# Shaping a minibinder against a mycobacterial LGFP repeat protein

Let's begin with the surface the binder covered: the end of a helix, the glycine-rich loop that follows it, and strand residues on either side. It belongs to an LGFP repeat-containing protein from Mycobacterium.

The target sequence, possibly a single domain: MTTSASAGSSATTSASAAAPSTQITGANGTAYTVQGPILDKYNSLDEKARKDLGAPTGNQQTNPDGGIYQQFDGGVIVYKTQAYVVWGKIRDKWNQLGGSQGKLGYPTSDEVDTPDGLKKSTFEHGTITWKPGDTEATATFS

The starting minibinder, 66 residues long: QNYDFEQYSAAFFYKYMEENGPFDGEEEAFEYFMEEVDEQGFSDNQRRTIEKNFETYYDIYLEYYQ

In silico complex, binder last:
Amino acid sequence: MTTSASAGSSATTSASAAAPSTQITGANGTAYTVQGPILDKYNSLDEKARKDLGAPTGNQQTNPDGGIYQQFDGGVIVYKTQAYVVWGKIRDKWNQLGGSQGKLGYPTSDEVDTPDGLKKSTFEHGTITWKPGDTEATATFS
Amino acid sequence: QNYDFEQYSAAFFYKYMEENGPFDGEEEAFEYFMEEVDEQGFSDNQRRTIEKNFETYYDIYLEYYQ
Repeated sequence: MTTSASAGSSATTSASAAAPSTQITGANGTAYTVQGPILDKYNSLDEKARKDLGAPTGNQQTNPDGGIYQQFDGGVIVYKTQAYVVWGKIRDKWNQLGGSQGKLGYPTSDEVDTPDGLKKSTFEHGTITWKPGDTEATATFS
Repeated sequence: QNYDFEQYSAAFFYKYMEENGPFDGEEEAFEYFMEEVDEQGFSDNQRRTIEKNFETYYDIYLEYYQ
């Protein structure tokens, strides 16, 4: 089931202006399309974050609920109503919980530092925190 | 690391448990879930990934999905 997307198929978006699109070459030499709100997010990253995220490792994917994501060397950009980056140990824990299709749902923030030294990402139905040095992040549902 | 399939298979397991569980322990859950997996037409590598990760998914289910 890992066949390439149907070639030549363009998304027909009624009434929308053309979404931005570009090709970015992955570490394997394959050019991947980065487009729309994911490209907007990618371009909004500062230099350090963009280096940490790295290059795409595949093309954009669409979830059954219409949310979209694209995998990168260092993380994933995920969009439902806004685009956010999920990476590191928080991404690993989120992925184990079923990611966007799991109980936590989609990210609602980028990763931030807390005043008490944790990394934190928020999701539709909870949060994941990670204390640097720990082997795993911790989810809290709400 | 195959984030796409691992994410999918975790979500698939938790949905299965919500619809069909609880079971009498991990062994019973594994037996019933793998019967469902075998009906889905996953590749051999995908099936092995599910088997490899099952204990982790089951432990997470007990901890988080009560």

Every structure here, and every gain or loss in binding, was computed rather than measured.

On the binder's first helix, Tyr3 lay against target Arg91 and Asn95 and hydrogen-bonded to Asp92, while Asp4, Gln7, Ala11 and Tyr14 extended the contact. From its third helix, Ile60, Tyr64 and Tyr65 gathered around target Leu97.

Each round made substitutions in the best design so far, which I'll call the template. Substituted residues are always the binder's.

## Round 1

With Tyr3→Asp + Thr56→Gly + Tyr65→Ile included, the binder was predicted to fall far below the template. No reliable pose emerged. Aspartate put a negative charge where Tyr3 had bonded to target Asp92, glycine may have loosened the third helix, and isoleucine lacked Tyr65's hydrogen-bonding hydroxyl.

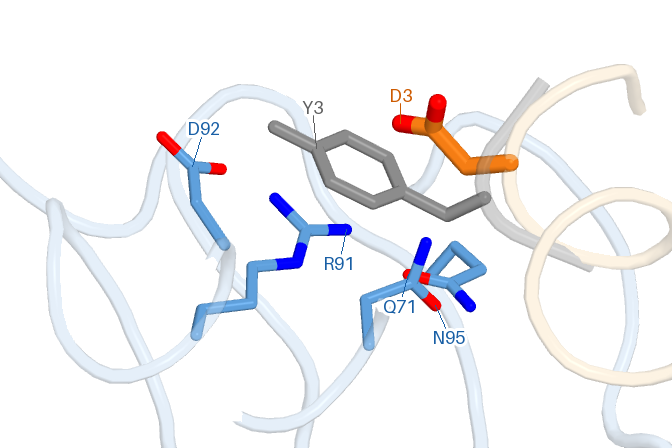
Tyr3→Asp overlaid on the template's pose, with the old side chain gray, the new one orange, and target Arg91, Asp92 and Asn95 blue. These views use one predicted model apiece and draw its polar contacts as dashes; the description keeps to bonds found in a majority of the models.

## Round 2

This round tried Thr56→Tyr + Ile60→His, and modelled binding dropped sharply. Thr56 had grazed target Gln96, while Ile60 had rested on Gln96 and Leu97. Added bulk or polarity may have spoiled that fit, though the variant's placement was uncertain.

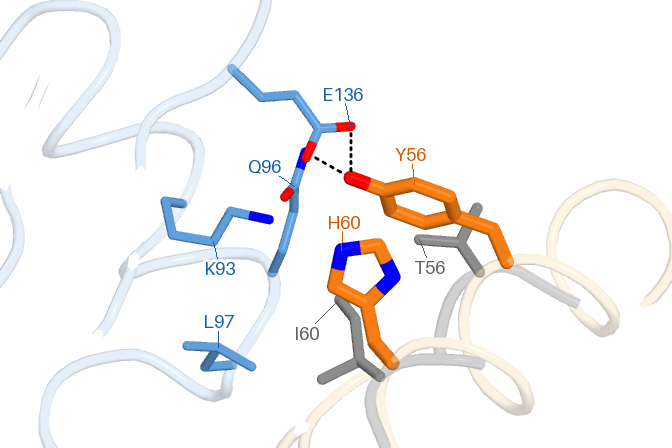
Thr56→Tyr + Ile60→His near target Lys93, Gln96 and Leu97.

## Round 3

Assessed with Tyr3→Phe + Tyr64→Leu, the binder greatly underperformed the template in prediction and found no dependable pose. Phenylalanine could not donate Tyr3's hydrogen bond to target Asp92, and leucine perhaps could not span target Leu97, Ala139 and Phe141 as Tyr64 had.

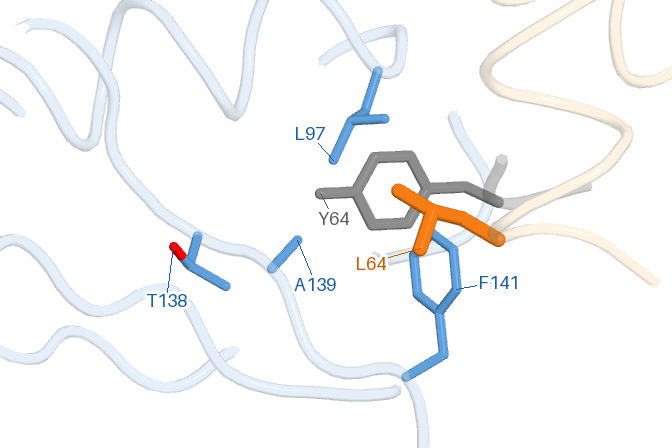
Tyr64→Leu near target Leu97, Ala139 and Phe141.

## Round 4

As long as it carried Tyr14→Arg + Tyr64→Leu, the binder was expected to trail the template badly. Both tyrosines had leaned on target Leu97, so losing their rings plausibly uncovered that hydrophobic side chain. The new contacts could not be established.

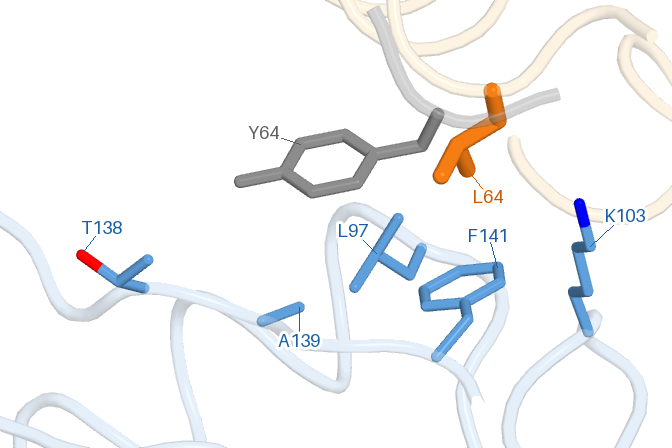
Tyr64→Leu overlaid on the template's pose, beside target Leu97, Ala139 and Phe141.

## Round 5

Next came Asp4→Pro + Tyr14→Phe + Tyr65→Glu, and computed binding fell steeply, leaving the pose in doubt. Proline could not replace Asp4's hydrogen bond to target Gln71, and the other substitutions removed hydroxyls that had reached the target's backbone.

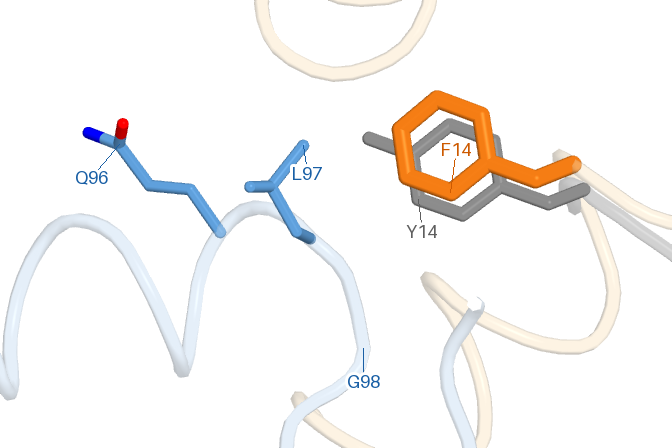
Tyr14→Phe near target Gln96, Leu97 and Gly98.

## Round 6

Evaluated with Tyr3→Phe + Tyr64→Ile, the binder underperformed the template in the model. Again it lost the hydroxyl facing target Asp92 and the ring against Phe141. The setback was milder than with leucine in round 3, but without a trustworthy pose, contacts could not explain why.

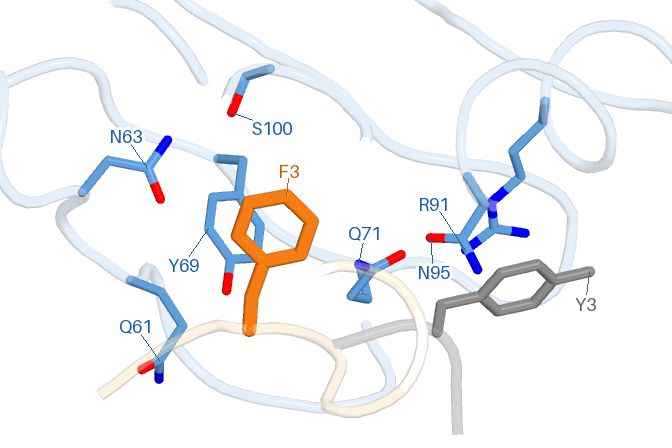
Tyr3→Phe overlaid on the template's pose, with target Tyr69, Gln71, Arg91 and Asn95.

## Round 7

With Tyr14→Phe + Thr56→Phe in place, predicted binding lagged far behind the template's. Position 14 lost its means of bonding to the backbone of target Gln96, and a ring at 56 may have crowded that same residue. The docking was too uncertain to tell.

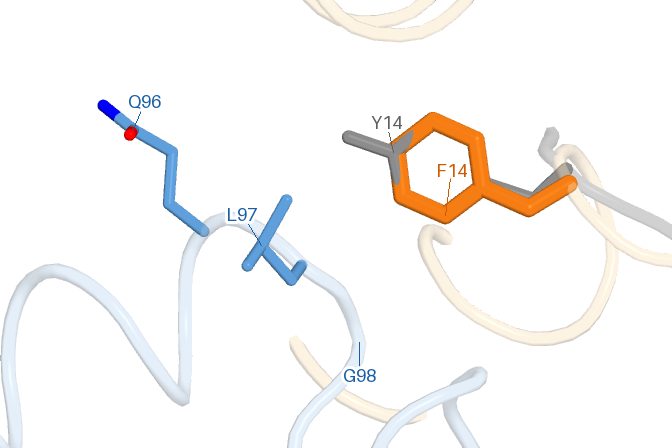
Tyr14→Phe beside target Gln96, Leu97 and Gly98.

## Round 8

This round tried Asn45→Asp + Thr49→Ser, and modelled binding rose. Neither third-helix position touched the target consistently, before or after. Elsewhere, binder Tyr3 gained a hydrogen bond from its backbone to target Asn95, while Ala11 lost its packing against target Gln101. The benefit was presumably indirect, and this design became the template.

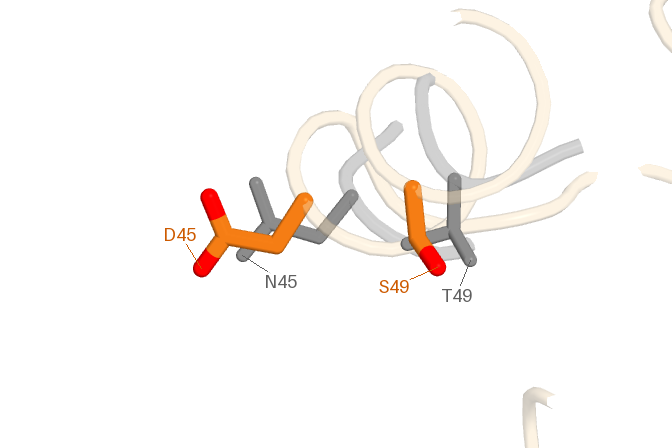
Asn45→Asp + Thr49→Ser, with no target residue near enough to draw.

## Round 9

Assessed with Tyr14→Phe + Ile60→Trp, the binder fell far short of the new template in prediction, with no settled pose. Tryptophan may have been too large for Ile60's place against target Gln96 and Leu97, and Tyr14's hydroxyl was missing again.

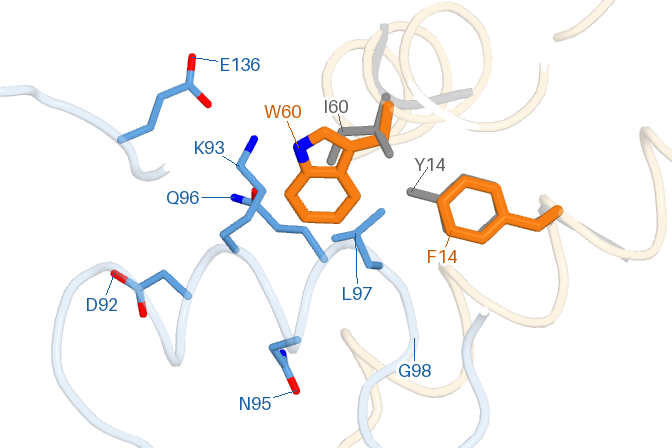
Tyr14→Phe + Ile60→Trp overlaid on the template's pose, near target Gln96 and Leu97.

## Round 10

Carrying Asp4→Thr + Ile60→Asp, the binder was expected to do much worse than the template. It could not be placed reliably. Threonine perhaps matched target Tyr69 and Gln71 less well than Asp4, while burying a carboxylate against target Leu97 would likely be costly.

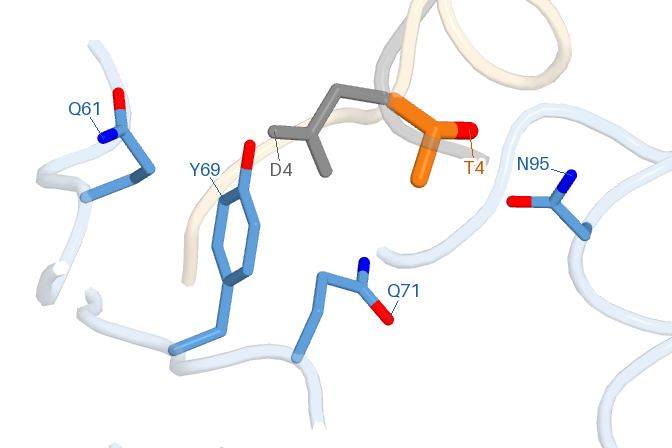
Asp4→Thr overlaid on the template's pose, near target Tyr69 and Gln71.

## Round 11

Next came Ala10→Leu + Tyr57→Thr + Tyr65→Glu, and computed binding plunged. Ala10 had sat against target Gln96, which Tyr57 only brushed, so leucine may have lacked room. Glutamate could in principle attract target Lys103, Tyr65's packing partner, but no convincing pose appeared.

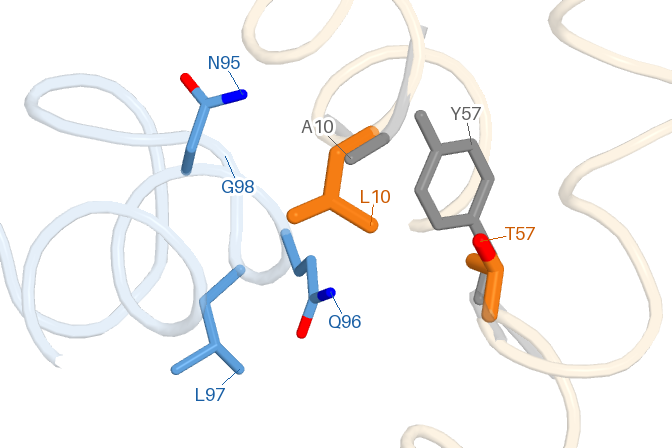
Ala10→Leu + Tyr57→Thr overlaid on the template's pose, near target Asn95 and Gln96.

## Round 12

Evaluated with Tyr3→Phe + Glu6→Phe + Tyr14→Phe, the binder greatly underperformed the template in the model, its position unresolved. Glu6 had only skimmed target Asn95. The likelier cost was losing the tyrosine hydroxyls that had bonded to target Asp92 and the Gln96 backbone.

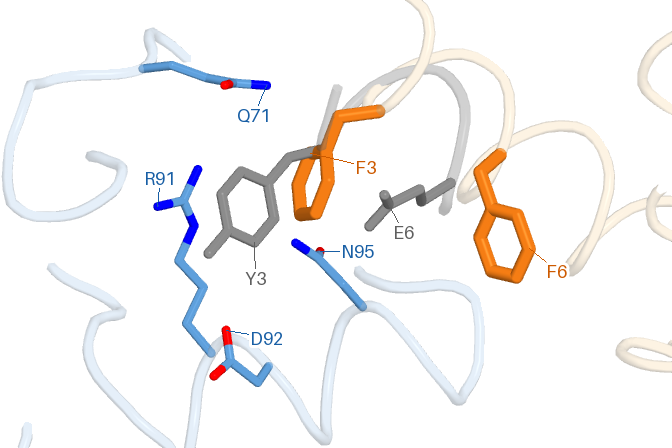
Tyr3→Phe + Glu6→Phe near target Arg91, Asp92 and Asn95.

## Round 13

With Tyr3→Arg + Ala10→Lys + Tyr65→Ile included, the binder was predicted to fall far below the template. No clear pose formed. Arginine might have paired with target Asp92, but risked repulsion from Arg91. Lysine added bulk beside target Gln96, and isoleucine gave up Tyr65's bond to the Leu97 backbone.

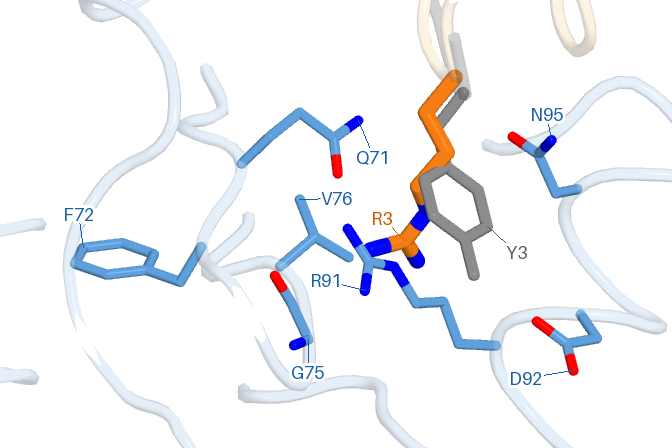
Tyr3→Arg overlaid on the template's pose, near target Arg91, Asp92 and Asn95.

## Round 14

This round tried Tyr57→Phe + Ile60→Lys + Tyr65→His, and modelled binding dropped sharply. Tyr57 had been marginal to the interface. Lysine brought charge toward target Leu97, and histidine perhaps could not reach that residue's backbone, although the new geometry was unreliable.

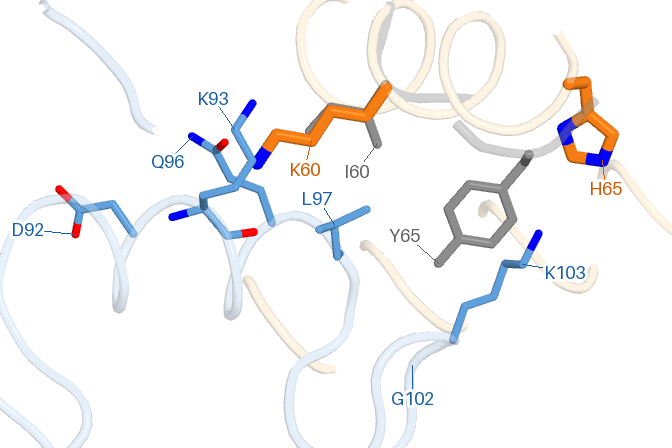
Ile60→Lys + Tyr65→His overlaid on the template's pose, near target Gln96, Leu97 and Lys103.

## Round 15

Assessed with Tyr3→Glu + Ile60→Val + Tyr65→Glu, the binder badly trailed the template in prediction and lacked a firm pose. Acids replaced the rings against target Arg91 and Lys103, and valine offered target Leu97 less surface. Any charge attraction apparently failed to compensate.

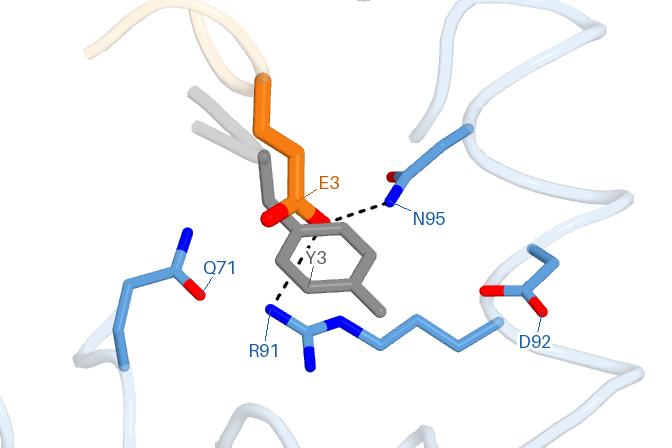
Tyr3→Glu near target Arg91, Asp92 and Asn95.

## Round 16

As long as it carried Tyr3→Phe + Tyr14→Phe + Ile60→Arg, the binder was expected to lag far behind the template. Its docking was doubtful. Hydrogen-bonding hydroxyls vanished as a long, charged chain replaced the isoleucine against target Leu97, and either could have hurt.

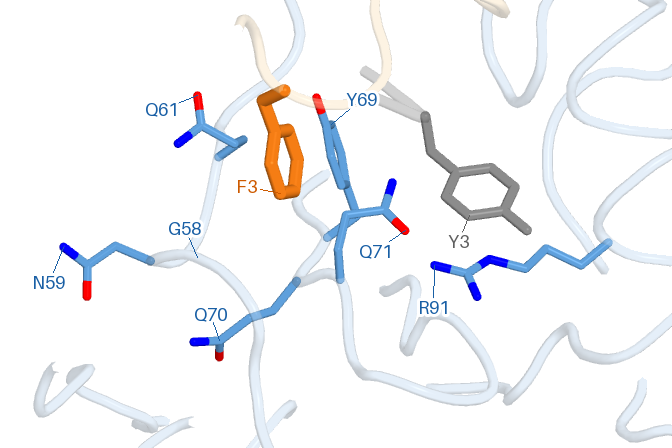
Tyr3→Phe overlaid on the template's pose, with target Tyr69, Gln71 and Arg91.

## Round 17

Next came Ala11→Leu + Gln46→Glu + Glu55→Asp, and computed binding rose greatly. Ala11 had scarcely reached target Gly98, whereas leucine nestled against Gly98 and Gln101. Glycine leaves the backbone exposed, so a longer nonpolar side chain plausibly covered this loop better. The backbone of binder Tyr65 also gained a hydrogen bond to target Lys103.

Positions 46 and 55 made no lasting target contact in either design. That made leucine the most direct explanation, though it was never tested alone. All three substitutions entered the template.

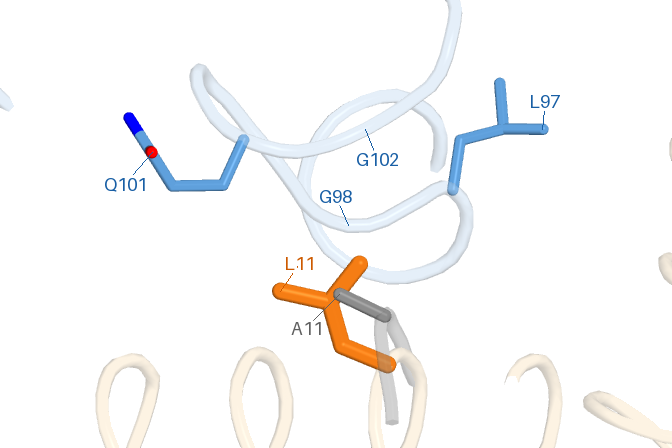
Ala11→Leu near target Leu97, Gly98, Gln101 and Gly102.

## Round 18

Evaluated with Glu6→His + Thr56→Asn + Tyr65→Leu, the binder greatly underperformed the template in the model, with no credible pose. Glu6 had been peripheral, but Thr56 had by now settled against target Gln96. Asparagine may have disturbed that packing, and leucine could not reproduce Tyr65's bond to the target's Leu97 backbone.

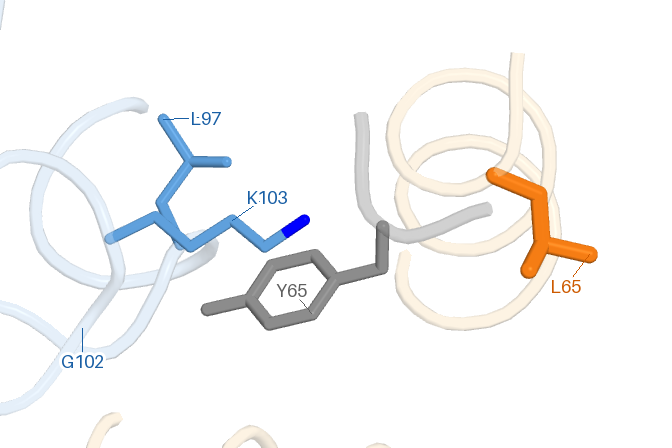
Tyr65→Leu overlaid on the template's pose, near target Leu97, Gly102 and Lys103.

## What the predictions favored

The best design came from round 17. It carried Ala11→Leu + Asn45→Asp + Gln46→Glu + Thr49→Ser + Glu55→Asp, had a confidently modelled interface, and was predicted to bind far better than the start.

Its sequence: QNYDFEQYSALFFYKYMEENGPFDGEEEAFEYFMEEVDEQGFSDDERRSIEKNFDTYYDIYLEYYQ

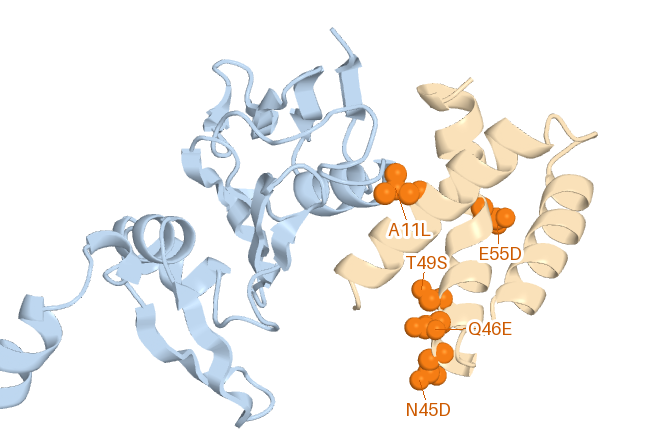
The final complex, with the target pale blue, the binder pale orange, and side chains that differ from the start as orange spheres.

So what did this target want? The predictions favored enclosing its Leu97 with binder Tyr14, Tyr64 and a compact, nonpolar Ile60. They also favored tyrosine's combination of ring and hydroxyl: Tyr3 bonded to target Asp92, while Tyr14, Tyr64 and Tyr65 bonded to the target's backbone at Gln96, Ala139 and Leu97, respectively.

Around that core, the preferred binder offered a polar Asp4 to target Tyr69 and Gln71, a small Thr56 to target Gln96, and Gln7 and a hydrophobic Leu11 to the glycine-rich loop. Both improvements also added negative charge away from the interface, for a benefit that remained unproven.

Because substitutions always came in groups, each position's preference is an inference. Still, the predictions argued against replacing those interface tyrosines, even with phenylalanine at 3 or 14, against charge or rings at 60, and against rings at 56. They favored keeping the anchors and packing more fully against the loop.